Client: The target is a DUF3892 domain-containing protein from Pseudomonas: MTEYYVTAVRHNKEDSRIIALQVRRRILEEQKVGPRVGSSREFIADLISSKTATFKTATYNKQKKFWEAGALVHVVGDNFLSTDRNDETKDNLGELPPF

The starting binder is: VNLSPERVAEYLRRALRVLGSDPKYAAKGEEGFLADAGDGDEEPPTAAELLRILRELADETEDRRVRRELRRLRREFRREARQ

Structure prediction before any mutation:
């Protein structure tokens, strides 16, 4: 199963809904991340629900110069993306930068 | 003579593998610690930066085995960088 990091998000300005995610593939054999790819929330949700790929949030540690994985992303409720399996009412990937 | 940026990046990746071997990160699927080096968009550390990073990681690590391994890796890197 392919593993991705979610490194940035784009929200709808009017309702704070996630509309796009910036993702980077984990290149496990080289212990590094791949290039930035933007994708729709709907496509990412479908990949998660179909168990085609897994997604974790990640942040770059500028001081130590590596990416740190955060939490697994789930599809909850009415097609929301959240790192909290119990909160089914909204998108919630924590604090990720815009892109 | 300084090590190549690629050799420095290799040491960083080795350090990340050591850090990831901490038993607290062998946790159940959703909680594992994962760290990966950057690619393309992120510059690798300089030799001096890597020495600092390794010291900081070792100082912040609570597991005695992992801390010892990070310190050993730092000594190995320092030795190679001084050739």
């Amino acid at each position: 199963m392919t593993e991705y990091y979610v490194t940035a998000v784009r929200h709808n300005k009017e309702d704070s809904r996630i509309i796009a995610l910036q993702v980077r593939r984990r290149i496990l054999e080289e212990q590094k991340v791949g290039p930035r790819v933007g994708s729709s929330r709907e496509f990412i949700a479908d990949l998660i629900s179909s168990k085609t790929a897994t997604f974790k949030t990640a942040t770059y540690n500028k001081q130590k110069k590596f990416w740190e994985a955060g939490a697994l992303v789930h599809v909850v409720g009415d097609n929301f993306l959240s790192t909290d399996r119990n909160d089914e009412t909204k998108d919630n990937l924590g604090e990720l930068p815009p892109f | 003579v300084n090590l190549s940026p690629e050799r420095v990046a290799e040491y960083l990746r080795r350090a990340l593998r050591v850090l990831g071997s901490d038993p607290k990160y062998a946790a159940k699927g959703e909680e594992g610690f994962l760290a990966d080096a950057g690619d393309g968009d992120e510059e690798p550390p300089t030799a001096a930066e890597l020495l600092r990073i390794l010291r900081e990681l070792a100082d912040e690590t609570e597991d005695r085995r992992v801390r010892r391994e990070l310190r050993r890796l730092r000594r190995e890197f320092r030795r190679e960088a001084r050739q």

Consultant: All structures and binding effects here are model predictions, not experimental findings.

Client: The first trial puts lysine in place of the binder's Leu16, which packs on target Phe66, and glutamine in place of Glu60, which forms a salt bridge with target Lys64. Is that a stronger or weaker candidate?

Consultant: Much weaker, by prediction, with no reliable bound arrangement. Putting a charge against an aromatic ring and removing a salt bridge could both contribute.

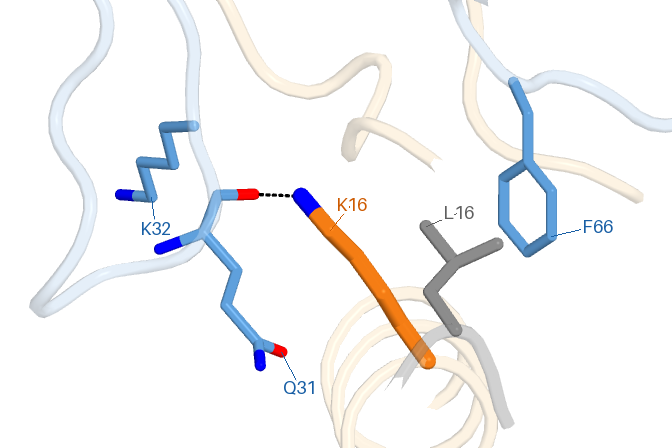
Lysine in place of Leu16 near target Gln31, Lys32 and Phe66, with the old side chain gray, the new one orange and target residues blue. The close-ups each come from a single predicted structure, whose polar contacts are dashed; only those that persist from model to model count as bonds in the text.

Client: Take phenylalanine in place of Leu12, which grazes target Lys64, Lys65 and Phe66, with tyrosine in place of Leu16. Positive, negative or null for affinity?

Consultant: Strongly negative, the model suggests. Phe12 packs on target Lys65, and Tyr16 meets target Phe66 and hydrogen-bonds to the Lys64 backbone. But the binder shifts, and its Glu56 loses a salt bridge to that lysine. The rings may crowd the first helix.

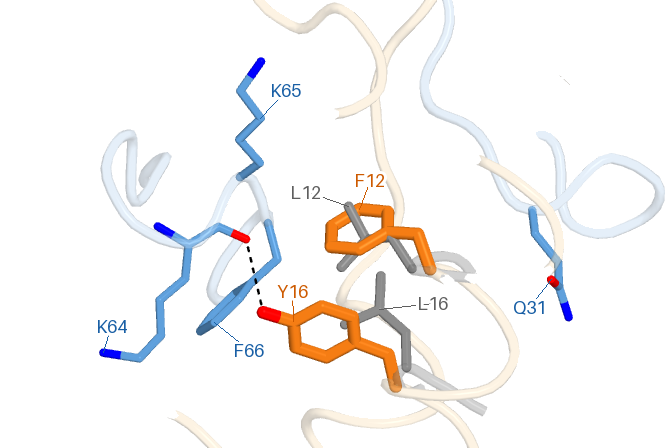
Tyrosine in place of Leu16 and phenylalanine in place of Leu12, near target Lys64, Lys65 and Phe66.

Client: The binder's Ala37 makes backbone hydrogen bonds with target Gln31 and Val33, and Pro45 packs on target Lys65. Would tryptophan in place of both beat the parent sequence?

Consultant: No, it is predicted to fall far short. The tryptophans reach target Lys32 and Lys65, but position 37 loses its backbone pairing, and binder Glu42 leaves target Arg24 and Tyr60. Such bulk probably distorts the loop.

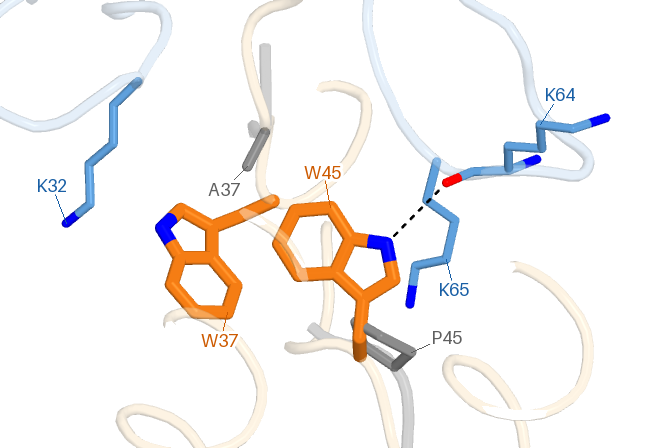
Tryptophan in place of Ala37 and Pro45 near target Lys32, Lys64 and Lys65, with the old binder overlaid on the new pose.

Client: What affinity change is expected from glycine in place of that backbone-paired Ala37?

Consultant: None to speak of is expected. Gly37 keeps the bond to target Val33, though not to Gln31, so the methyl group seems dispensable.

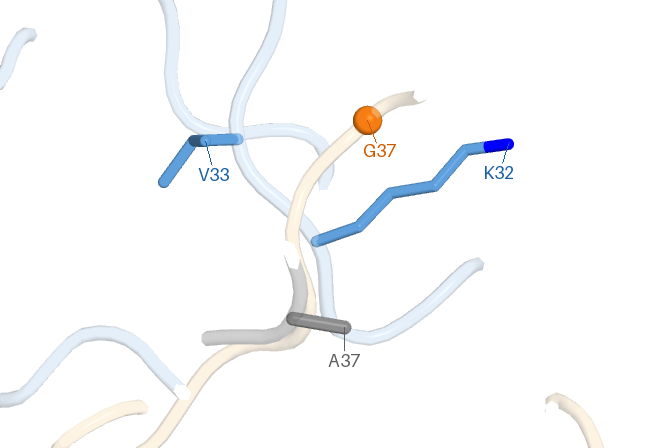
Glycine in place of Ala37 near target Lys32 and Val33, with the old binder overlaid on the new pose.

Client: Does tryptophan in place of Leu16, against target Phe66, reduce the binder's hold?

Consultant: Yes, the predicted hold drops sharply, and the model finds no convincing complex. Tryptophan is hydrophobic but probably too large here.

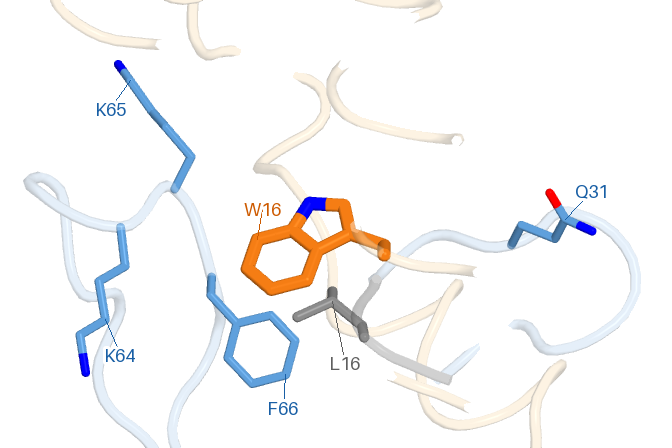
Tryptophan in place of Leu16 near target Gln31, Lys64, Lys65 and Phe66.

Client: Is glutamine in place of that same Leu16 worth pursuing?

Consultant: No, it is predicted to bind far worse, although Gln16 still packs on target Phe66. Together, these trials suggest that the site needs both moderate size and a nonpolar surface.

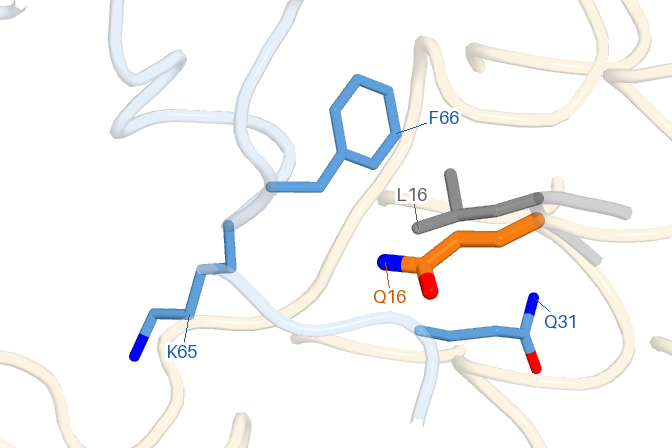
Glutamine in place of Leu16 near target Gln31, Lys65 and Phe66.

Client: The binder's Ala35 packs on target Phe66 and bonds through its backbone to target Gln31, while Asp41 forms a salt bridge with target Arg36. Stronger or weaker with glutamine in place of Ala35 and arginine in place of Asp41?

Consultant: Much weaker in the prediction, with no dependable placement. Arg41 may repel target Arg36, or Gln35 may crowd the binder's strand; this trial cannot separate them.

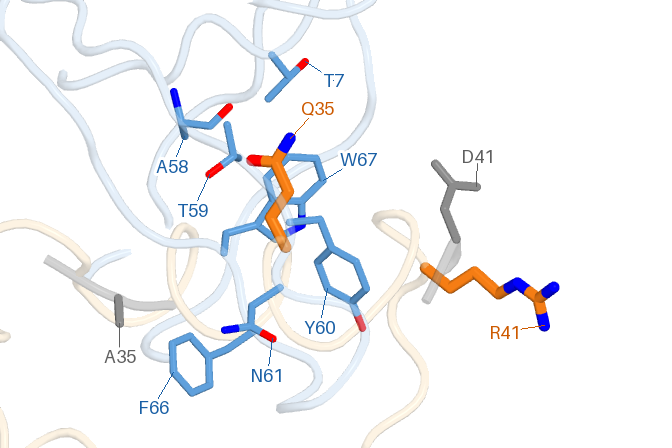
Arginine in place of Asp41 and glutamine in place of Ala35, overlaid on the earlier pose near target Tyr60, Phe66 and Trp67.

Client: How would you rate glutamine in place of Glu43, which only brushes target Tyr60 and Lys65?

Consultant: Null for predicted affinity. Gln43 bonds to target Lys65 through its backbone, and the lost charge apparently matters little.

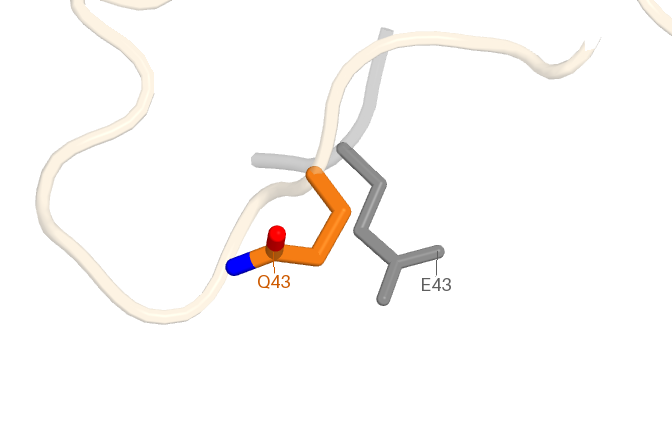
Glutamine in place of Glu43, with no target residue near enough to draw.

Client: The binder's Glu30 touches target Leu72; its Glu42 pairs with target Arg24 and packs on Tyr60 and Trp67. Would leucine in place of both beat the parent sequence?

Consultant: No, it is computed to fall short. Leu42 keeps the aromatic contacts without the salt bridge, and Leu30 packs on target Phe66 and Glu68. The binder shifts, which may outweigh the added hydrophobic contact.

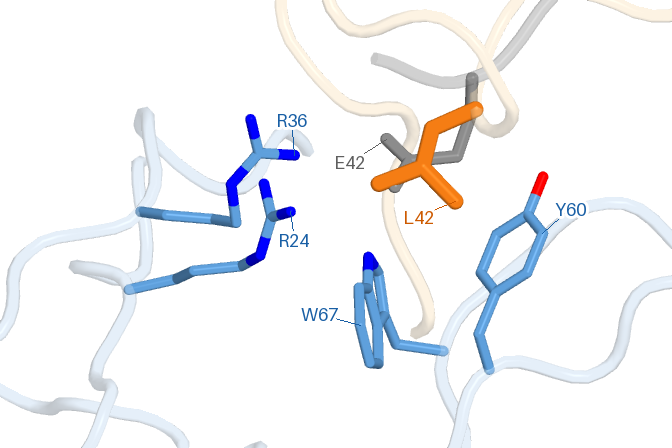
Leucine in place of Glu42 near target Arg24, Arg36, Tyr60 and Trp67.

Client: What change is expected from alanine in place of Gly32, which just grazes target Lys56?

Consultant: An increase in predicted affinity, so this becomes the parent sequence. Ala32 pairs backbones with target Ala69, and binder Glu31 gains a salt bridge to target Arg26, although binder Glu42 loses its bridge to target Arg24. Alanine is less flexible than glycine and may steady the loop.

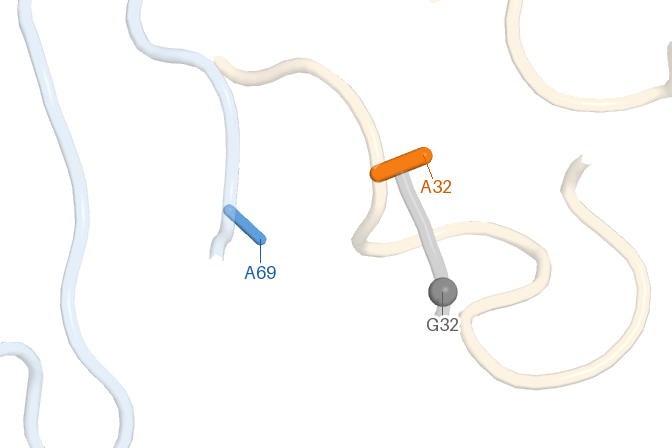
Alanine in place of Gly32 near target Ala69, with the old binder overlaid on the new pose.

Client: The binder's Glu43 now bonds through its backbone to target Lys65. Does tyrosine in place of Glu43 reduce the hold?

Consultant: Yes, greatly, in the model. Tyr43 finds no lasting contact, the binder moves, and its Lys28 and Ala32 lose their bonds to target Ala69. Since glutamine is tolerated, the ring seems more troublesome than the missing charge.

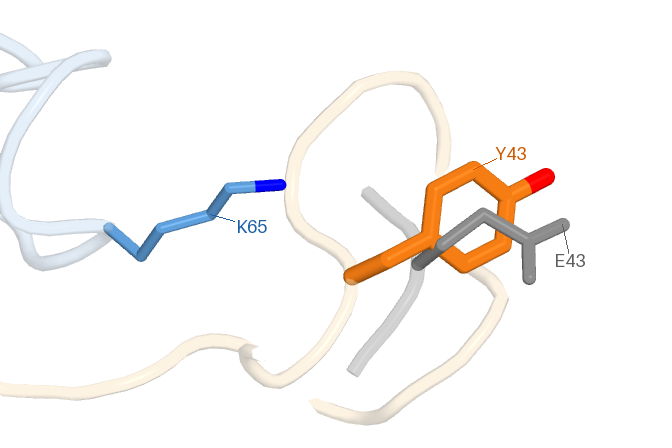
Tyrosine in place of Glu43 near target Lys65.

Client: The binder's Glu31 forms salt bridges with target Arg26 and Lys56, and Phe33 packs on target Phe66 and Glu68. Is tryptophan in place of Glu31, with methionine in place of Phe33, worth pursuing?

Consultant: No, predicted binding is worse. Trp31 packs on target Ala69, while Met33 moves to target Tyr5 and its neighbours and pairs backbones with target Trp67, as binder Leu34 otherwise does. The strand seems to slip by one residue, and position 31 loses its salt bridges.

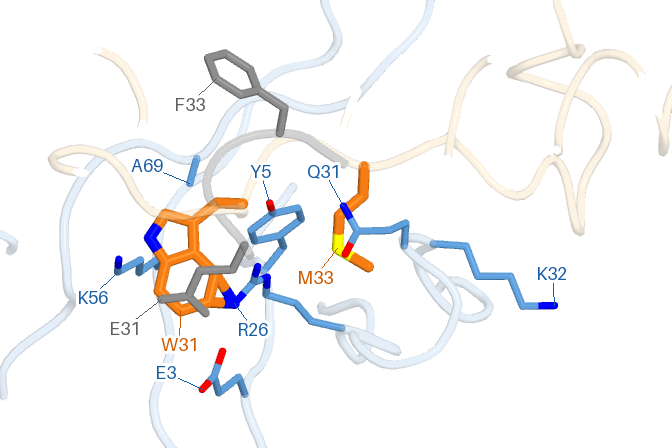
Methionine in place of Phe33 and tryptophan in place of Glu31 near target Tyr5, Arg26 and Ala69, with the old binder overlaid on the new pose.

Client: Stronger or weaker with just phenylalanine in place of Leu12, which now skims target Lys65?

Consultant: Neither; the prediction is about equal. Phe12 packs on that lysine to no evident benefit. This points to Tyr16 as the problem in the earlier pairing, though the parent sequence differs.

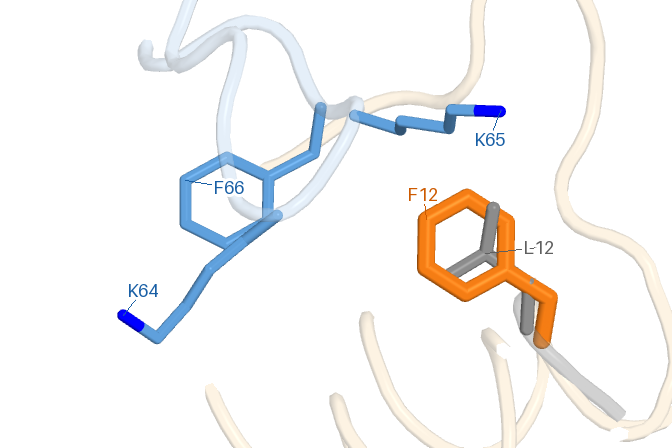
Phenylalanine in place of Leu12 near target Lys64, Lys65 and Phe66.

Client: Rate glutamine in place of Glu30 with tyrosine in place of Phe33. Both old residues make backbone bonds to target Gln31, and Phe33 lies on target Phe66 and Glu68.

Consultant: Strongly negative for predicted affinity. Gln30 scarcely reaches target Glu68, Tyr33 pairs backbones with target Trp67, and binder Ala32 lets go of target Ala69. Again the strand appears out of register, though either mutation could be responsible.

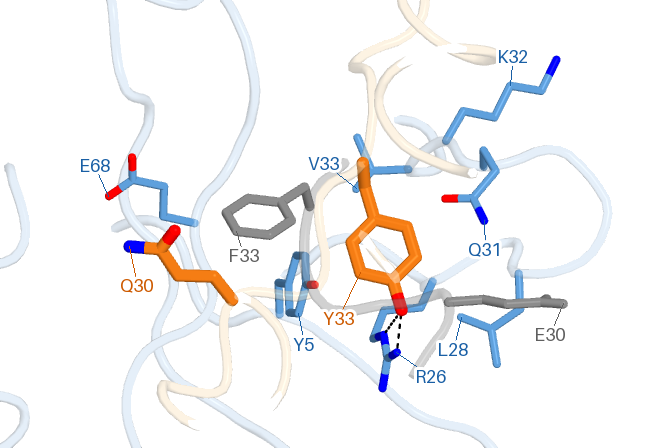
Tyrosine in place of Phe33 and glutamine in place of Glu30 near target Tyr5, Gln31 and Glu68, with the old binder overlaid on the new pose.

Client: The binder's Ala35 pairs backbones with target Gln31 and Val33; Ala37 pairs with that valine and touches target Gly34. Would arginine in place of Ala35, with aspartate in place of Ala37, beat the parent sequence?

Consultant: No, the model puts it far behind. Asp37 gains a salt bridge to target Lys32, but both positions lose their bonds to target Val33. Backbone pairing seems worth more than the new charge pair.

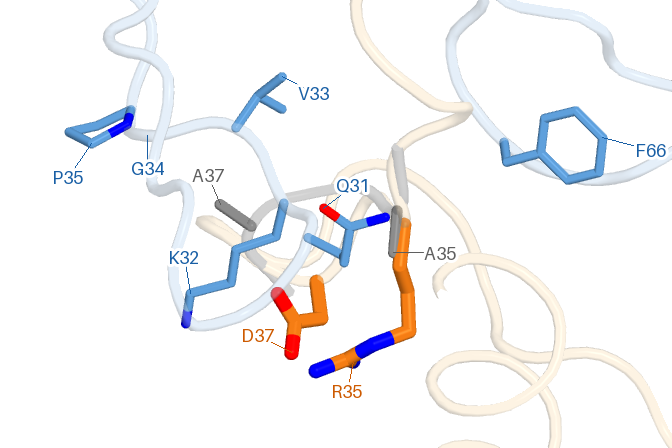
Arginine in place of Ala35 and aspartate in place of Ala37 near target Gln31, Lys32 and Val33.

Client: What is expected from serine in place of Asp41, which now bridges target Arg24 and Arg36?

Consultant: A decrease in predicted affinity. Ser41 hydrogen-bonds to target Arg36, and binder Glu42 takes over both salt bridges, but binder Ala37 loses target Val33. An acid at position 41 probably anchors the loop better.

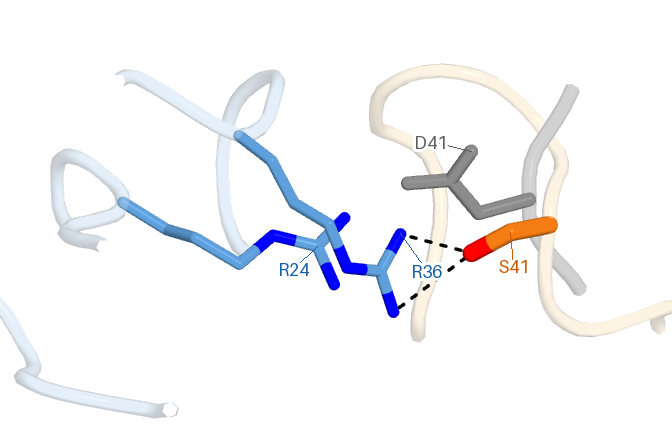
Serine in place of Asp41 near target Arg24 and Arg36.

Client: Does glutamate in place of Pro45, which rests on target Lys65, reduce the hold?

Consultant: Yes, the predicted loss is large, leaving no trustworthy complex. Although an acid might suit lysine, proline's rigid ring probably helps shape this loop.

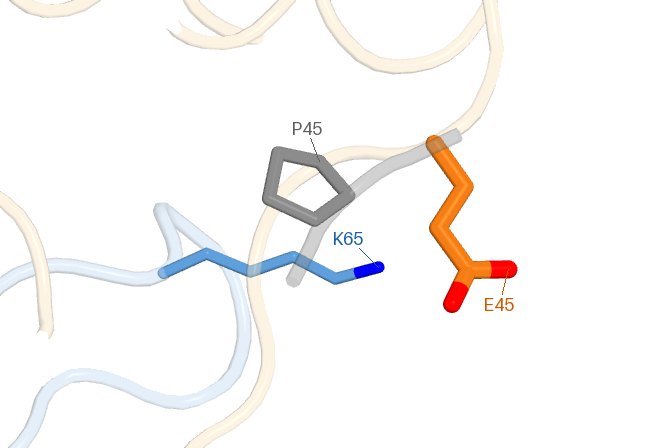
Glutamate in place of Pro45 near target Lys65.

Client: Is glutamate in place of Ala37, with histidine in place of Glu42, worth pursuing? The old residues contact target Val33 and Gly34, and target Tyr60, respectively.

Consultant: Yes, it is predicted to bind better, and both mutations enter the parent sequence. Glu37 keeps alanine's contacts and adds a salt bridge to target Lys32, while His42 packs on target Tyr60 and Trp67. Glutamate's extra length over aspartate may let it reach without disturbing the backbone, but neither mutation alone can claim the gain.

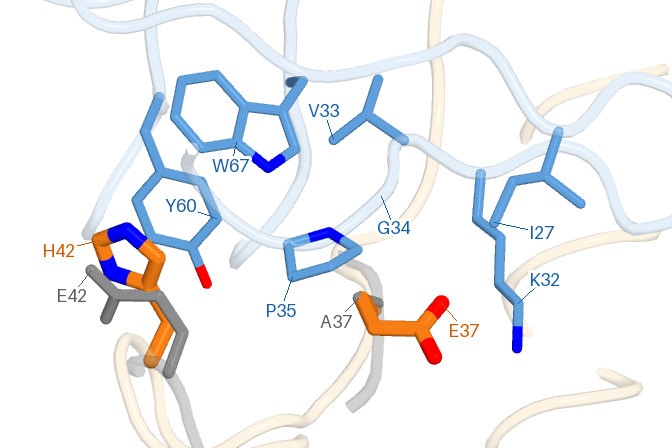
Glutamate in place of Ala37 and histidine in place of Glu42 near target Lys32, Val33, Tyr60 and Trp67.

Client: Stronger or weaker with phenylalanine in place of Leu12, which brushes target Lys65 and Phe66, plus arginine in place of Asp59, which has no stable target contact?

Consultant: Neither; they are modelled as about equivalent, so the parent sequence stays. Phe12 packs on both target residues and Arg59 still has no steady partner. Both positions seem peripheral.

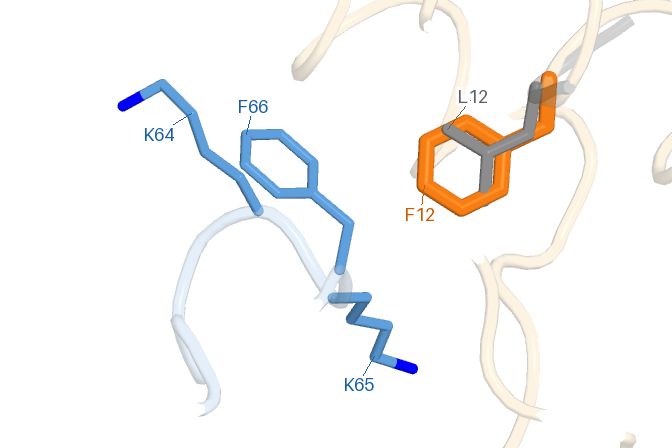
Phenylalanine in place of Leu12 near target Lys64, Lys65 and Phe66.

Client: Which design is best overall?

Consultant: The one carrying Ala32, Glu37 and His42, which has a confidently modelled interface and is predicted to bind far better than the start: VNLSPERVAEYLRRALRVLGSDPKYAAKGEEAFLADEGDGDHEPPTAAELLRILRELADETEDRRVRRELRRLRREFRREARQ

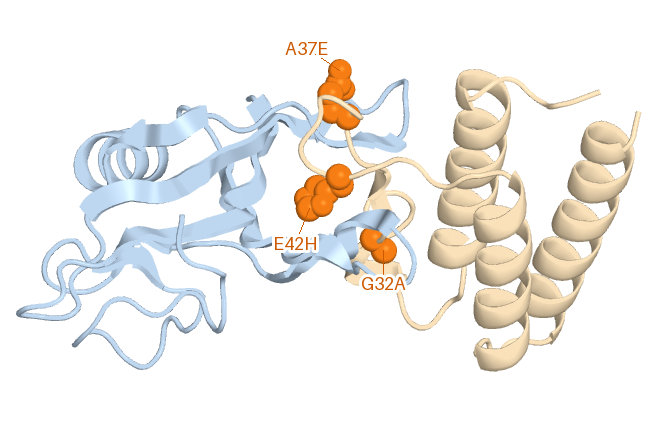
The whole final complex, with the target pale blue, the binder pale orange and side chains that differ from the start as orange spheres.

Client: What does this target want from a binder?

Consultant: The predictions favor a stretch of binder, residues 32 to 37, whose backbone pairs with target Gln31, Val33, Trp67 and Ala69. Alanine suits binder positions 32 and 35, with hydrophobic Phe33 and Leu34 between them. Target Phe66 is covered by binder Leu16, Phe33 and Leu57, and position 16 favors leucine over every replacement tried.

Around that core, the favored design sets acids against the target's positive charges: binder Glu31 at target Arg26 and Lys56, Glu37 at target Lys32, Asp41 at target Arg24 and Arg36, and the second helix's glutamates at target Lys64 and Lys65. Binder His42 lies against target Tyr60 and Trp67, and Pro45 against target Lys65.

The predictions disfavor polar or bulky residues at binder position 16, tyrosine at 43, and losing Asp41 or Pro45. Long side chains at 35 and replacements for Phe33 are suspect too, though tried only alongside other mutations. New contacts seldom appear to pay when they disturb the backbone pairing.